Designing a minibinder for a PepSY-like protein

How does a small protein grip a surface where charged and oily groups sit side by side? Our target, a putative beta-lactamase-inhibitor-like, PepSY-like protein from Bacteroidota, presents lysines, arginines and aspartates near a loop carrying two leucines. Covering a leucine generally pays, while covering a charge costs energy unless something replaces the water around it.

The target sequence is: MKKQILYIAALGLFTFSNAQDLYPNQVPSVILNEFNSRFPNASDVEWEMKGALYNVEFETGWDRDHEVWYDPEGKIVRQKDEITAKELPEAVSQTIKTKFKGYRIDDVERISDKGETVYKVEVNSLLKDDWDLVLNDKGELLSQTPD

Our starting binder, 91 residues long, is: MKYKIPVIAFNYDEPDILDDPVDNYDEDNEENVSFYDKDAPALTLEEIKKKVKKFRGSDDVTFNKREDGKLVAYYENDEGDYDFVIFEEVK

Folding the sequences together gives this model.
């Protein structure tokens, strides 16, 4: 569609958008206050409705990606954080070193969901297949799938 | 020309790895050094460049041929240390 057609939509004060980005003033104050208090250094903040939850994606530090899900009362029910391999629990890094010798750890994501924490780890091989791993904080390998 | 059996050494703090990790291997650094199976395929230089760059995730890899005929690939990893991949020429 050309540019000229979009000016009819300017009269529509409410554009219908299913599960789309939210402006910050569309986020309940209890959630905004909790977010700003917990993540005062967040940048590139994007809000969205995902089902009944308020989802926020943002960056911290050196382009570390994060994703947080809030219930309507402002409680965090799920969180994903990009972390480095050095930030893995020793039990997790040890399992990878012993079972995946010669593999390079590429991407690591810490996932917290309703009090349970797992680590999603991409491992790359020079000569063999690459894998997506999921481990718990005790270093138990829960799944291994081809990348 | 083809090269065989890589040695991979992770997390060295200096890029000057003229000392072969294979020759300096001991139990204290065992978890940082890996030897590939003798059944690993022999690789051409072009295949090595592709595989190491894919393994690193970027083109920022240095390739040096040592006086002993080994090919050494190394790069600074995301932790600020150096990783080394060492290949021997197939005669």
């Amino acid at each position: 569609m050309k540019k000229q057609i979009l000016y009819i939509a300017a009269l529509g004060l409410f554009t219908f958008s299913n599960a789309q980005d939210l402006y910050p003033n569309q986020v309940p104050s209890v959630i905004l206050n909790e977010f700003n208090s917990r993540f005062p250094n967040a940048s590139d903040v994007e809000w969205e409705m995902k089902g009944a939850l308020y989802n926020v994606e943002f960056e911290t530090g050196w382009d570390r990606d994060h994703e947080v899900w809030y219930d309507p009362e402002g409680k965090i029910v799920r969180q994903k954080d990009e972390i480095t391999a050095k930030e893995l629990p020793e039990a997790v890094s040890q399992t990878i070193k012993t079972k995946f010798k010669g593999y390079r750890i590429d991407d690591v994501e810490r996932i917290s969901d309703k009090g349970e924490t797992v680590y999603k780890v991409e491992v790359n091989s020079l000569l063999k297949d690459d894998w997506d791993l999921v481990l718990n904080d005790k270093g138990e390998l829960l799944s291994q799938t081809p990348d | 020309m083809k090269y065989k059996i890589p040695v991979i050494a992770f997390n060295y703090d200096e890029p000057d790895i003229l000392d072969d990790p294979v020759d300096n291997y001991d139990e204290d650094n065992e978890e940082n050094v890996s030897f590939y199976d003798k059944d690993a395929p022999a690789l051409t230089l072009e295949e090595i460049k592709k595989k190491v760059k894919k393994f690193r995730g970027s083109d920022d890899v240095t390739f040096n041929k040592r006086e002993d005929g080994k090919l050494v690939a190394y790069y600074e990893n995301d932790e600020g240390d150096y990783d080394f991949v060492i290949f021997e020429e197939v005669k």

All structures and binding outcomes here are computed, so experiments might tell a different story. Each candidate is made from the parent, the best design so far, and compared with it. Edits are always to the binder.

We begin with F to V at position 10 and V to F at position 85, which give a poorer predicted binder. In the parent, F10 on the first strand rests against target G102 and R104, while V85 only grazes target L126. The candidate cannot be placed reliably on the target, perhaps because it lacks the ring at position 10.

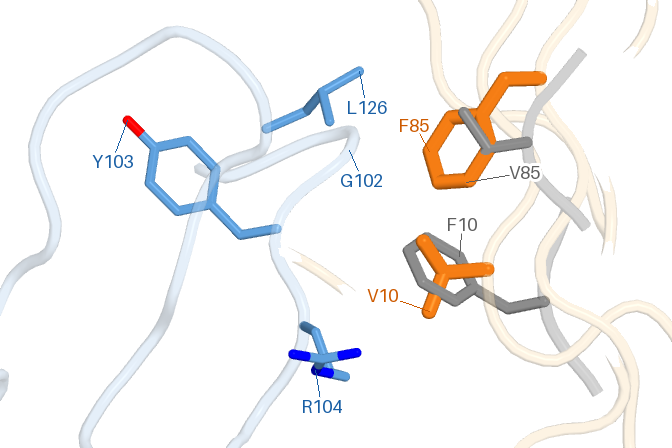
The edits at positions 10 and 85 near target G102, R104 and L126, with old side chains gray, new ones orange and target residues blue. Each close-up shows one of several predicted models, with close polar atoms joined by dashes; the discussion ignores those that don't recur across predictions.

With F to A at position 10 and K to Q at position 51, we again get a poorer predicted binder, with no dependable complex. Binder K51, in the second helix, had touched target L127. Both candidates so far shrink F10, which suggests that the ring matters without isolating it.

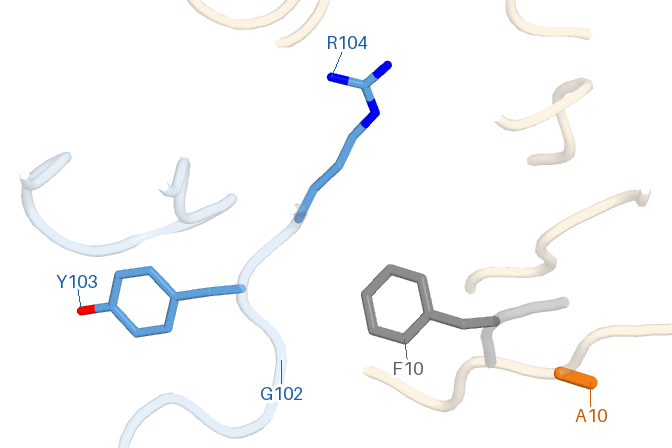
F to A at position 10, overlaid on the parent, beside target G102, Y103 and R104.

Next come I to L at position 8, F to Y at position 55 and R to Q at position 56. This is a far poorer predicted binder, and its placement is uncertain. The parent's I8 touches target L126, its R56 sits near target R104, and its F55 nestles against target R104, N124, S125 and L126. An added hydroxyl may fit badly in that niche, though any of the edits could be responsible.

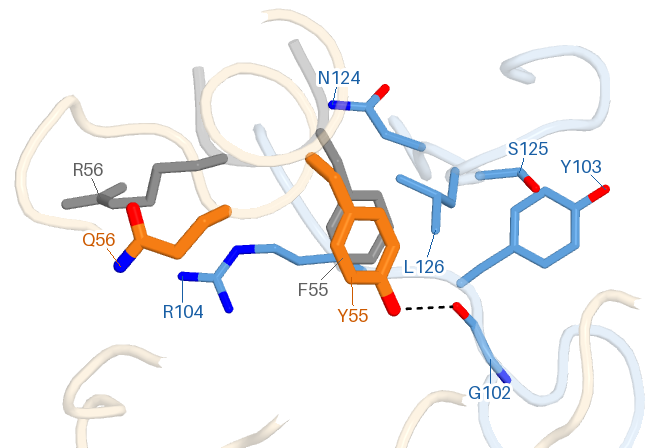
F to Y at position 55 and R to Q at position 56, with target R104, N124 and L126.

Changing E to Y at position 30 and E to W at position 31 yields a poorer predicted binder. In this binder loop, E30 had no lasting contact and E31 lay against target K97. Removing acids near a lysine may cost attraction, but we have no trustworthy complex to check.

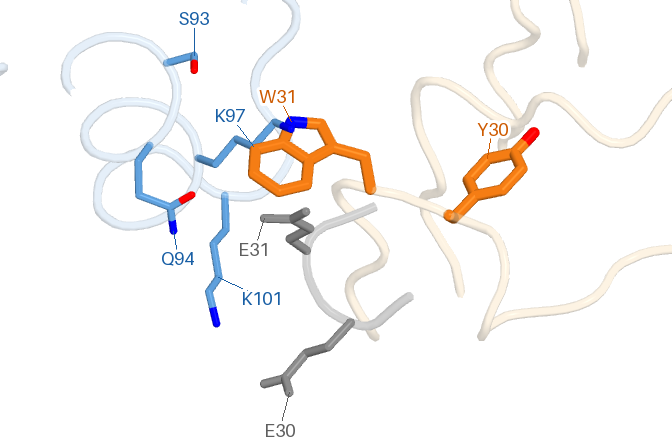
The edits at positions 30 and 31, overlaid on the parent, near target K97 and K101.

Now take P to T at position 6 and E to D at position 79. The candidate is a better predicted binder and becomes the parent. Binder T6 gives up the proline's contacts with target L126 and L127. In the loop at position 79, the shorter acid trades a salt bridge to target K86 for hydrogen bonds to that residue's backbone and to target T84. Elsewhere, binder F10, N32 and P41 gain target Y103, K97 and L127 respectively, while binder I8 and K51 loosen from the leucines. The interface seems to resettle, and neither edit can take sole credit.

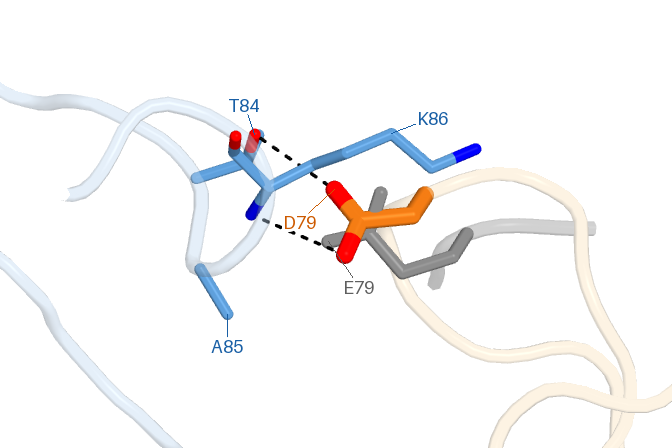
E to D at position 79, with target T84, A85 and K86.

Combining F to S at position 10, E to D at position 31 and Y to A at position 36 produces a far poorer predicted binder, with no credible placement. Binder F10 had covered target G102, Y103 and R104, binder E31 had paired with target K97, and binder Y36 had met target L127. Losing two rings probably removes too much contact surface.

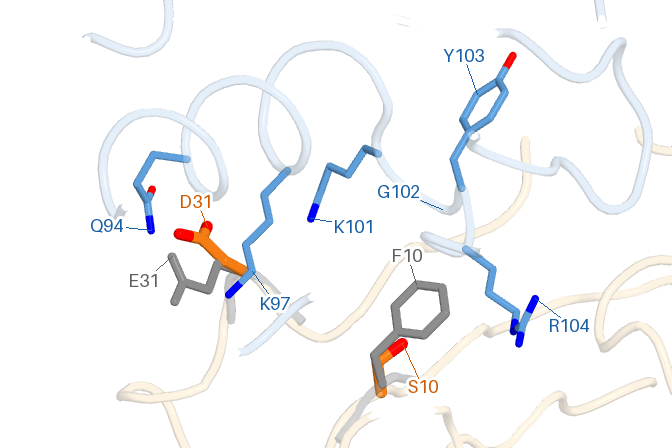
The edits at positions 10 and 31, overlaid on the parent, near target K97, Y103 and R104.

After E to W at position 30 and R to Y at position 56, predicted binding is about unchanged, and the parent stays. Binder W30 finds no steady partner. Binder Y56 lies against target R104, replacing a close approach of two positive charges, but hydrogen bonds to target R104 and K97 disappear. Gains and losses may cancel.

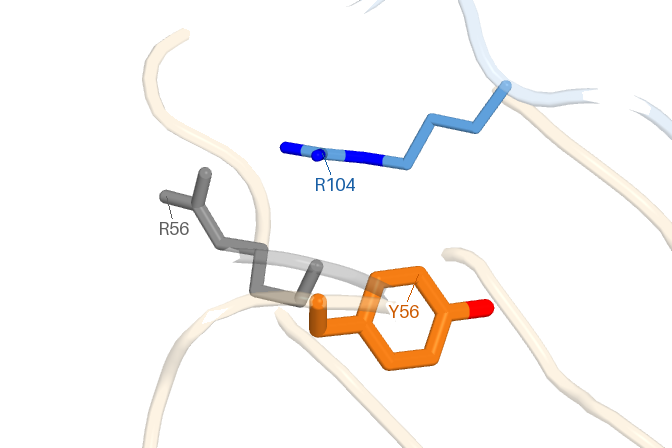
R to Y at position 56, with target R104.

A single edit, K to F at position 51, makes a far poorer predicted binder. The lysine only brushes target L126 and L127, and a ring might seem a natural neighbor for them. Yet no reliable complex emerges, and those light contacts do not explain so large a drop.

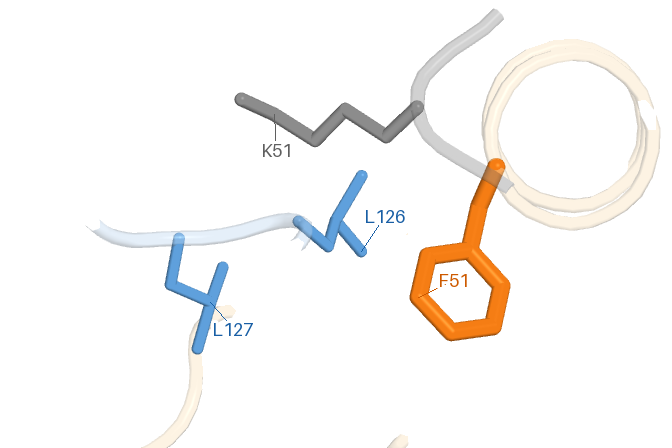
K to F at position 51, with target L126 and L127.

Pairing I to Q at position 8 with Y to W at position 36 gives a poorer predicted binder. Binder Q8 turns a faint touch into a hydrogen bond with the backbone of target G102, and binder W36 reaches target K128 as well as L127. However, binder I5, F10 and N32 lose target L126, Y103 and K97 respectively. Local gains apparently come at their expense.

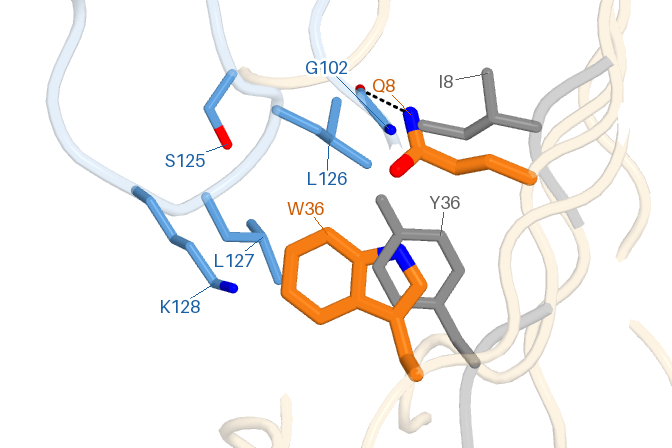
I to Q at position 8 and Y to W at position 36, with target G102, L127 and K128.

What about E to K at position 67 and Y to K at position 75? The result is a far poorer predicted binder that cannot be positioned with confidence. Binder E67 had no steady contact, and Y75 only skimmed target R104. Added positive charge might hurt, but the contacts offer little explanation.

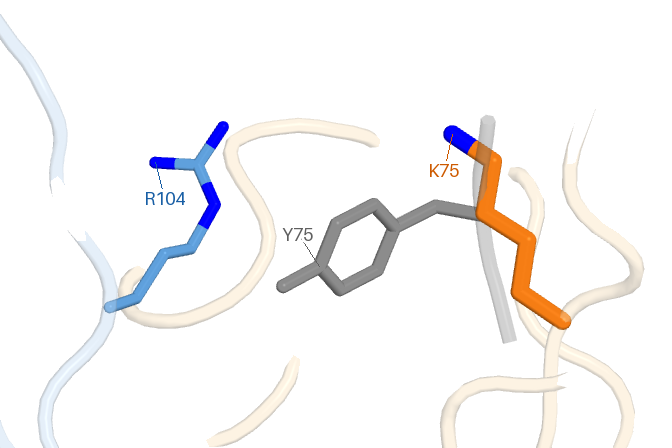
Y to K at position 75, with target R104.

S to T at position 34, together with K to E at position 51, also gives a far poorer predicted binder with no settled placement. Binder S34, on the second strand, had hydrogen-bonded to the backbone of target G102. An extra methyl could disturb that bond, or the charge reversal could be at fault.

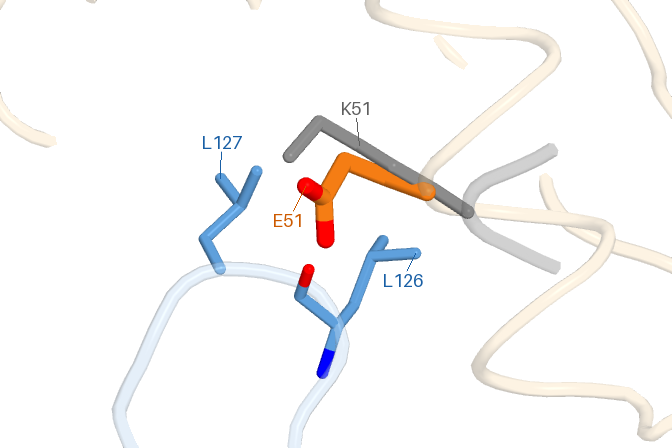
K to E at position 51, with target L126 and L127.

K to R at position 51 leaves us with a comparable predicted binder, so we keep the parent. The arginine gains a hydrogen bond to the backbone of target L126, while binder N32 loses its bond to target K97. Set beside glutamine, phenylalanine and glutamate, this suggests that the position prefers a long, positive side chain.

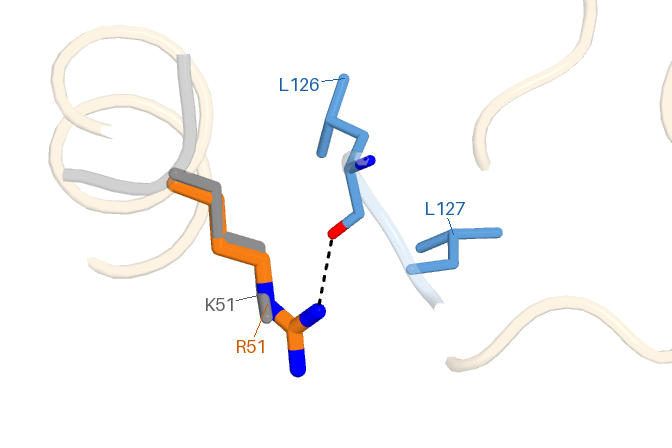
K to R at position 51, with target L126 and L127.

We turn to R to F at position 56 and G to S at position 57. This is a better predicted binder, and both edits carry forward. Binder F56 keeps its backbone hydrogen bond to target R104 and offers that arginine a ring in place of a competing charge. Where glycine hardly touched the target, binder S57 hydrogen-bonds to target D106 and N124, and the backbone of binder F55 also bonds to N124. Either edit could contribute.

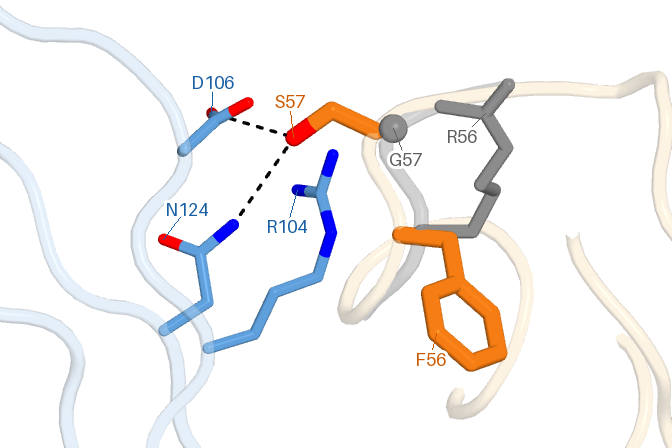
R to F at position 56 and G to S at position 57, with target R104, D106 and N124.

From V to A at position 52 comes a better predicted binder, our new parent. Both side chains merely graze target L126. Elsewhere, the backbone of binder K54 gains a hydrogen bond to target N124, and binder D79 engages target T84 and K86 more closely. The smaller residue may let the second helix seat better.

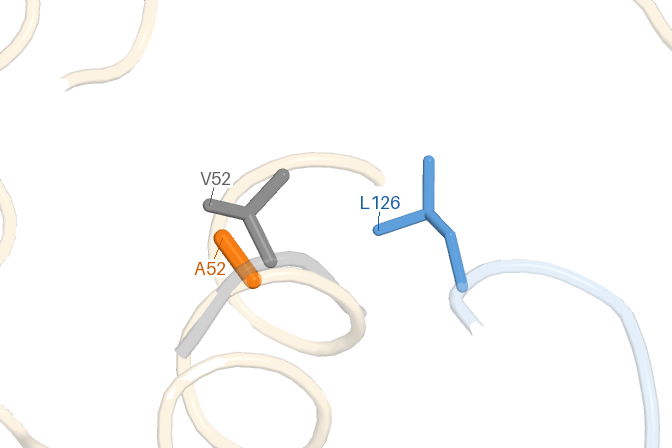
V to A at position 52, with target L126.

Together, Y to V at position 36, S to Q at position 57 and D to E at position 83 make a poorer predicted binder. Binder E83 preserves the salt bridge to target R104, but V36 scarcely reaches target L127. Binder Q57 leans on target D106 without the serine's hydrogen bonds, and backbone bonds to target K101, R104 and N124 vanish too. Glutamine may simply be too long here.

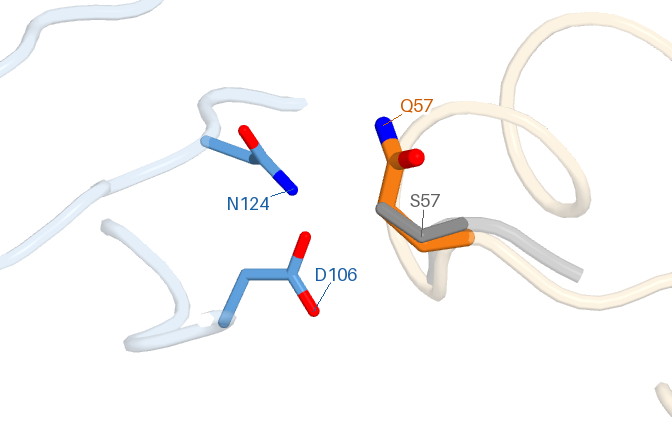
S to Q at position 57, with target D106 and N124.

F to E at position 56, on its own, gives a far poorer predicted binder. We might expect an acid to pair with target R104, but no convincing complex forms. The ring's broad contact with the arginine seems worth more than an opposite charge.

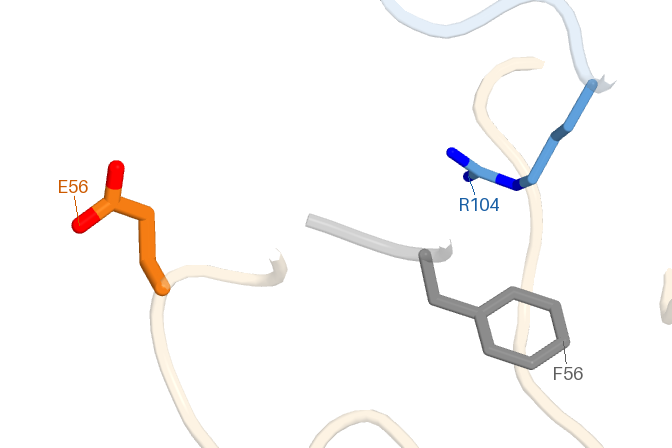
F to E at position 56, overlaid on the parent, beside target R104.

With F to Y at position 56, the candidate is a poorer predicted binder. Tyrosine keeps both the ring contact and the backbone bond to target R104, yet binder E30, V33 and S34 lose contacts with target K101. The hydroxyl may shift how the whole binder sits.

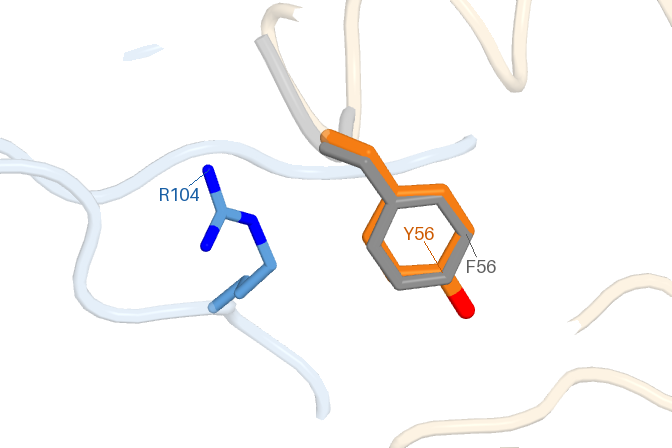
F to Y at position 56, with target R104.

Consider D to E at position 26, N to Y at position 32 and Y to K at position 75. They give a better predicted binder, which becomes the parent. None of the new side chains holds a steady target contact, and position 75 gives up its contact with target R104. The benefit may be indirect: binder E30 now forms a salt bridge with target K97, and binder V33 rests on target K101. Since K75 is tolerated here, the earlier drop may reflect position 67 or the different parent.

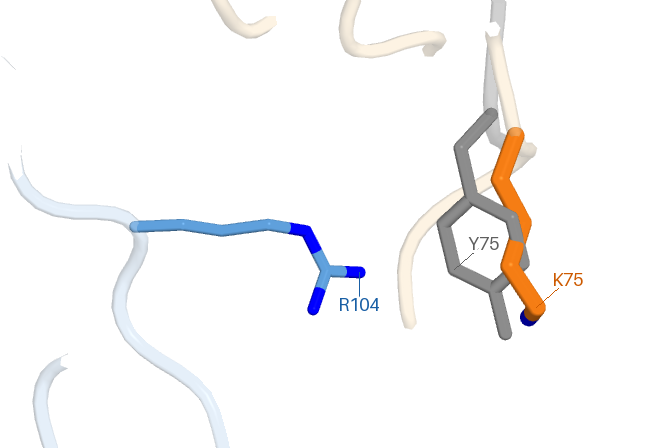
Y to K at position 75, with target R104.

K to Q at position 54 and D to S at position 79 leave a poorer predicted binder. Binder Q54 replaces a salt bridge to target D130 with a hydrogen bond and loses the lysine's bonds to the backbone of target S125 and K128. Binder S79 still touches target K86 but drops the aspartate's hydrogen bonds. Both losses probably matter.

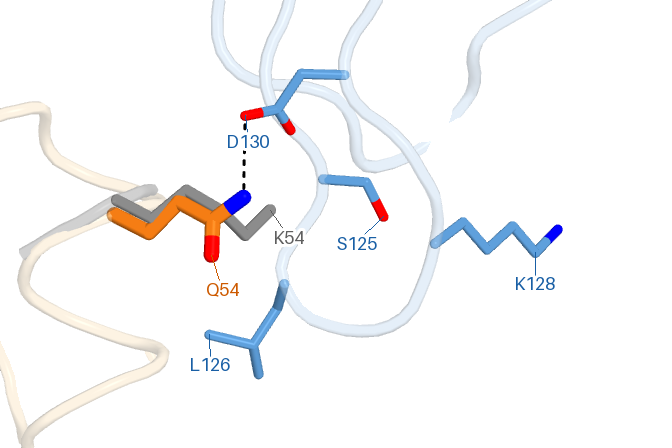
K to Q at position 54, with target S125, K128 and D130.

The best design is therefore the parent carrying T6, E26, Y32, A52, F56, S57, K75 and D79. It is a far better predicted binder than the start, with a confidently modelled interface.

Its sequence is: MKYKITVIAFNYDEPDILDDPVDNYEEDNEEYVSFYDKDAPALTLEEIKKKAKKFFSSDDVTFNKREDGKLVAYKENDDGDYDFVIFEEVK

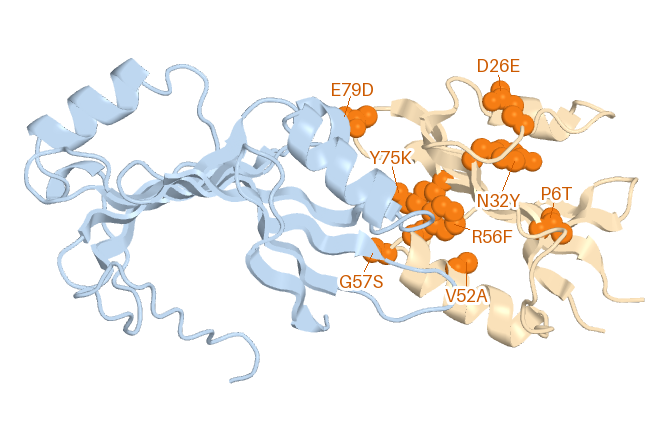
The whole final complex, with the target pale blue, the binder pale orange and side chains that differ from the start as orange spheres.

So what does this target want? The predictions favor an interface centered on binder positions 54 to 57: a lysine reaching target D130, two phenylalanines against target R104 with the first also covering L126, and a small serine bonding to target D106 and N124. Nearby, they favor alanine at position 52 and lysine or arginine at 51. Around this center, binder F10 covers target G102 to R104, the short acid D79 bonds to target T84 and K86, and binder D28, E30, D81 and D83 pair with target K101, K97, K86 and R104 respectively.

The predictions argue against phenylalanine at position 51 and against replacing F56 with glutamate or even tyrosine. Less certainly, because the edits came in groups, they discourage shrinking F10 or Y36, lengthening S57, and removing the charges at positions 51, 54 and 79.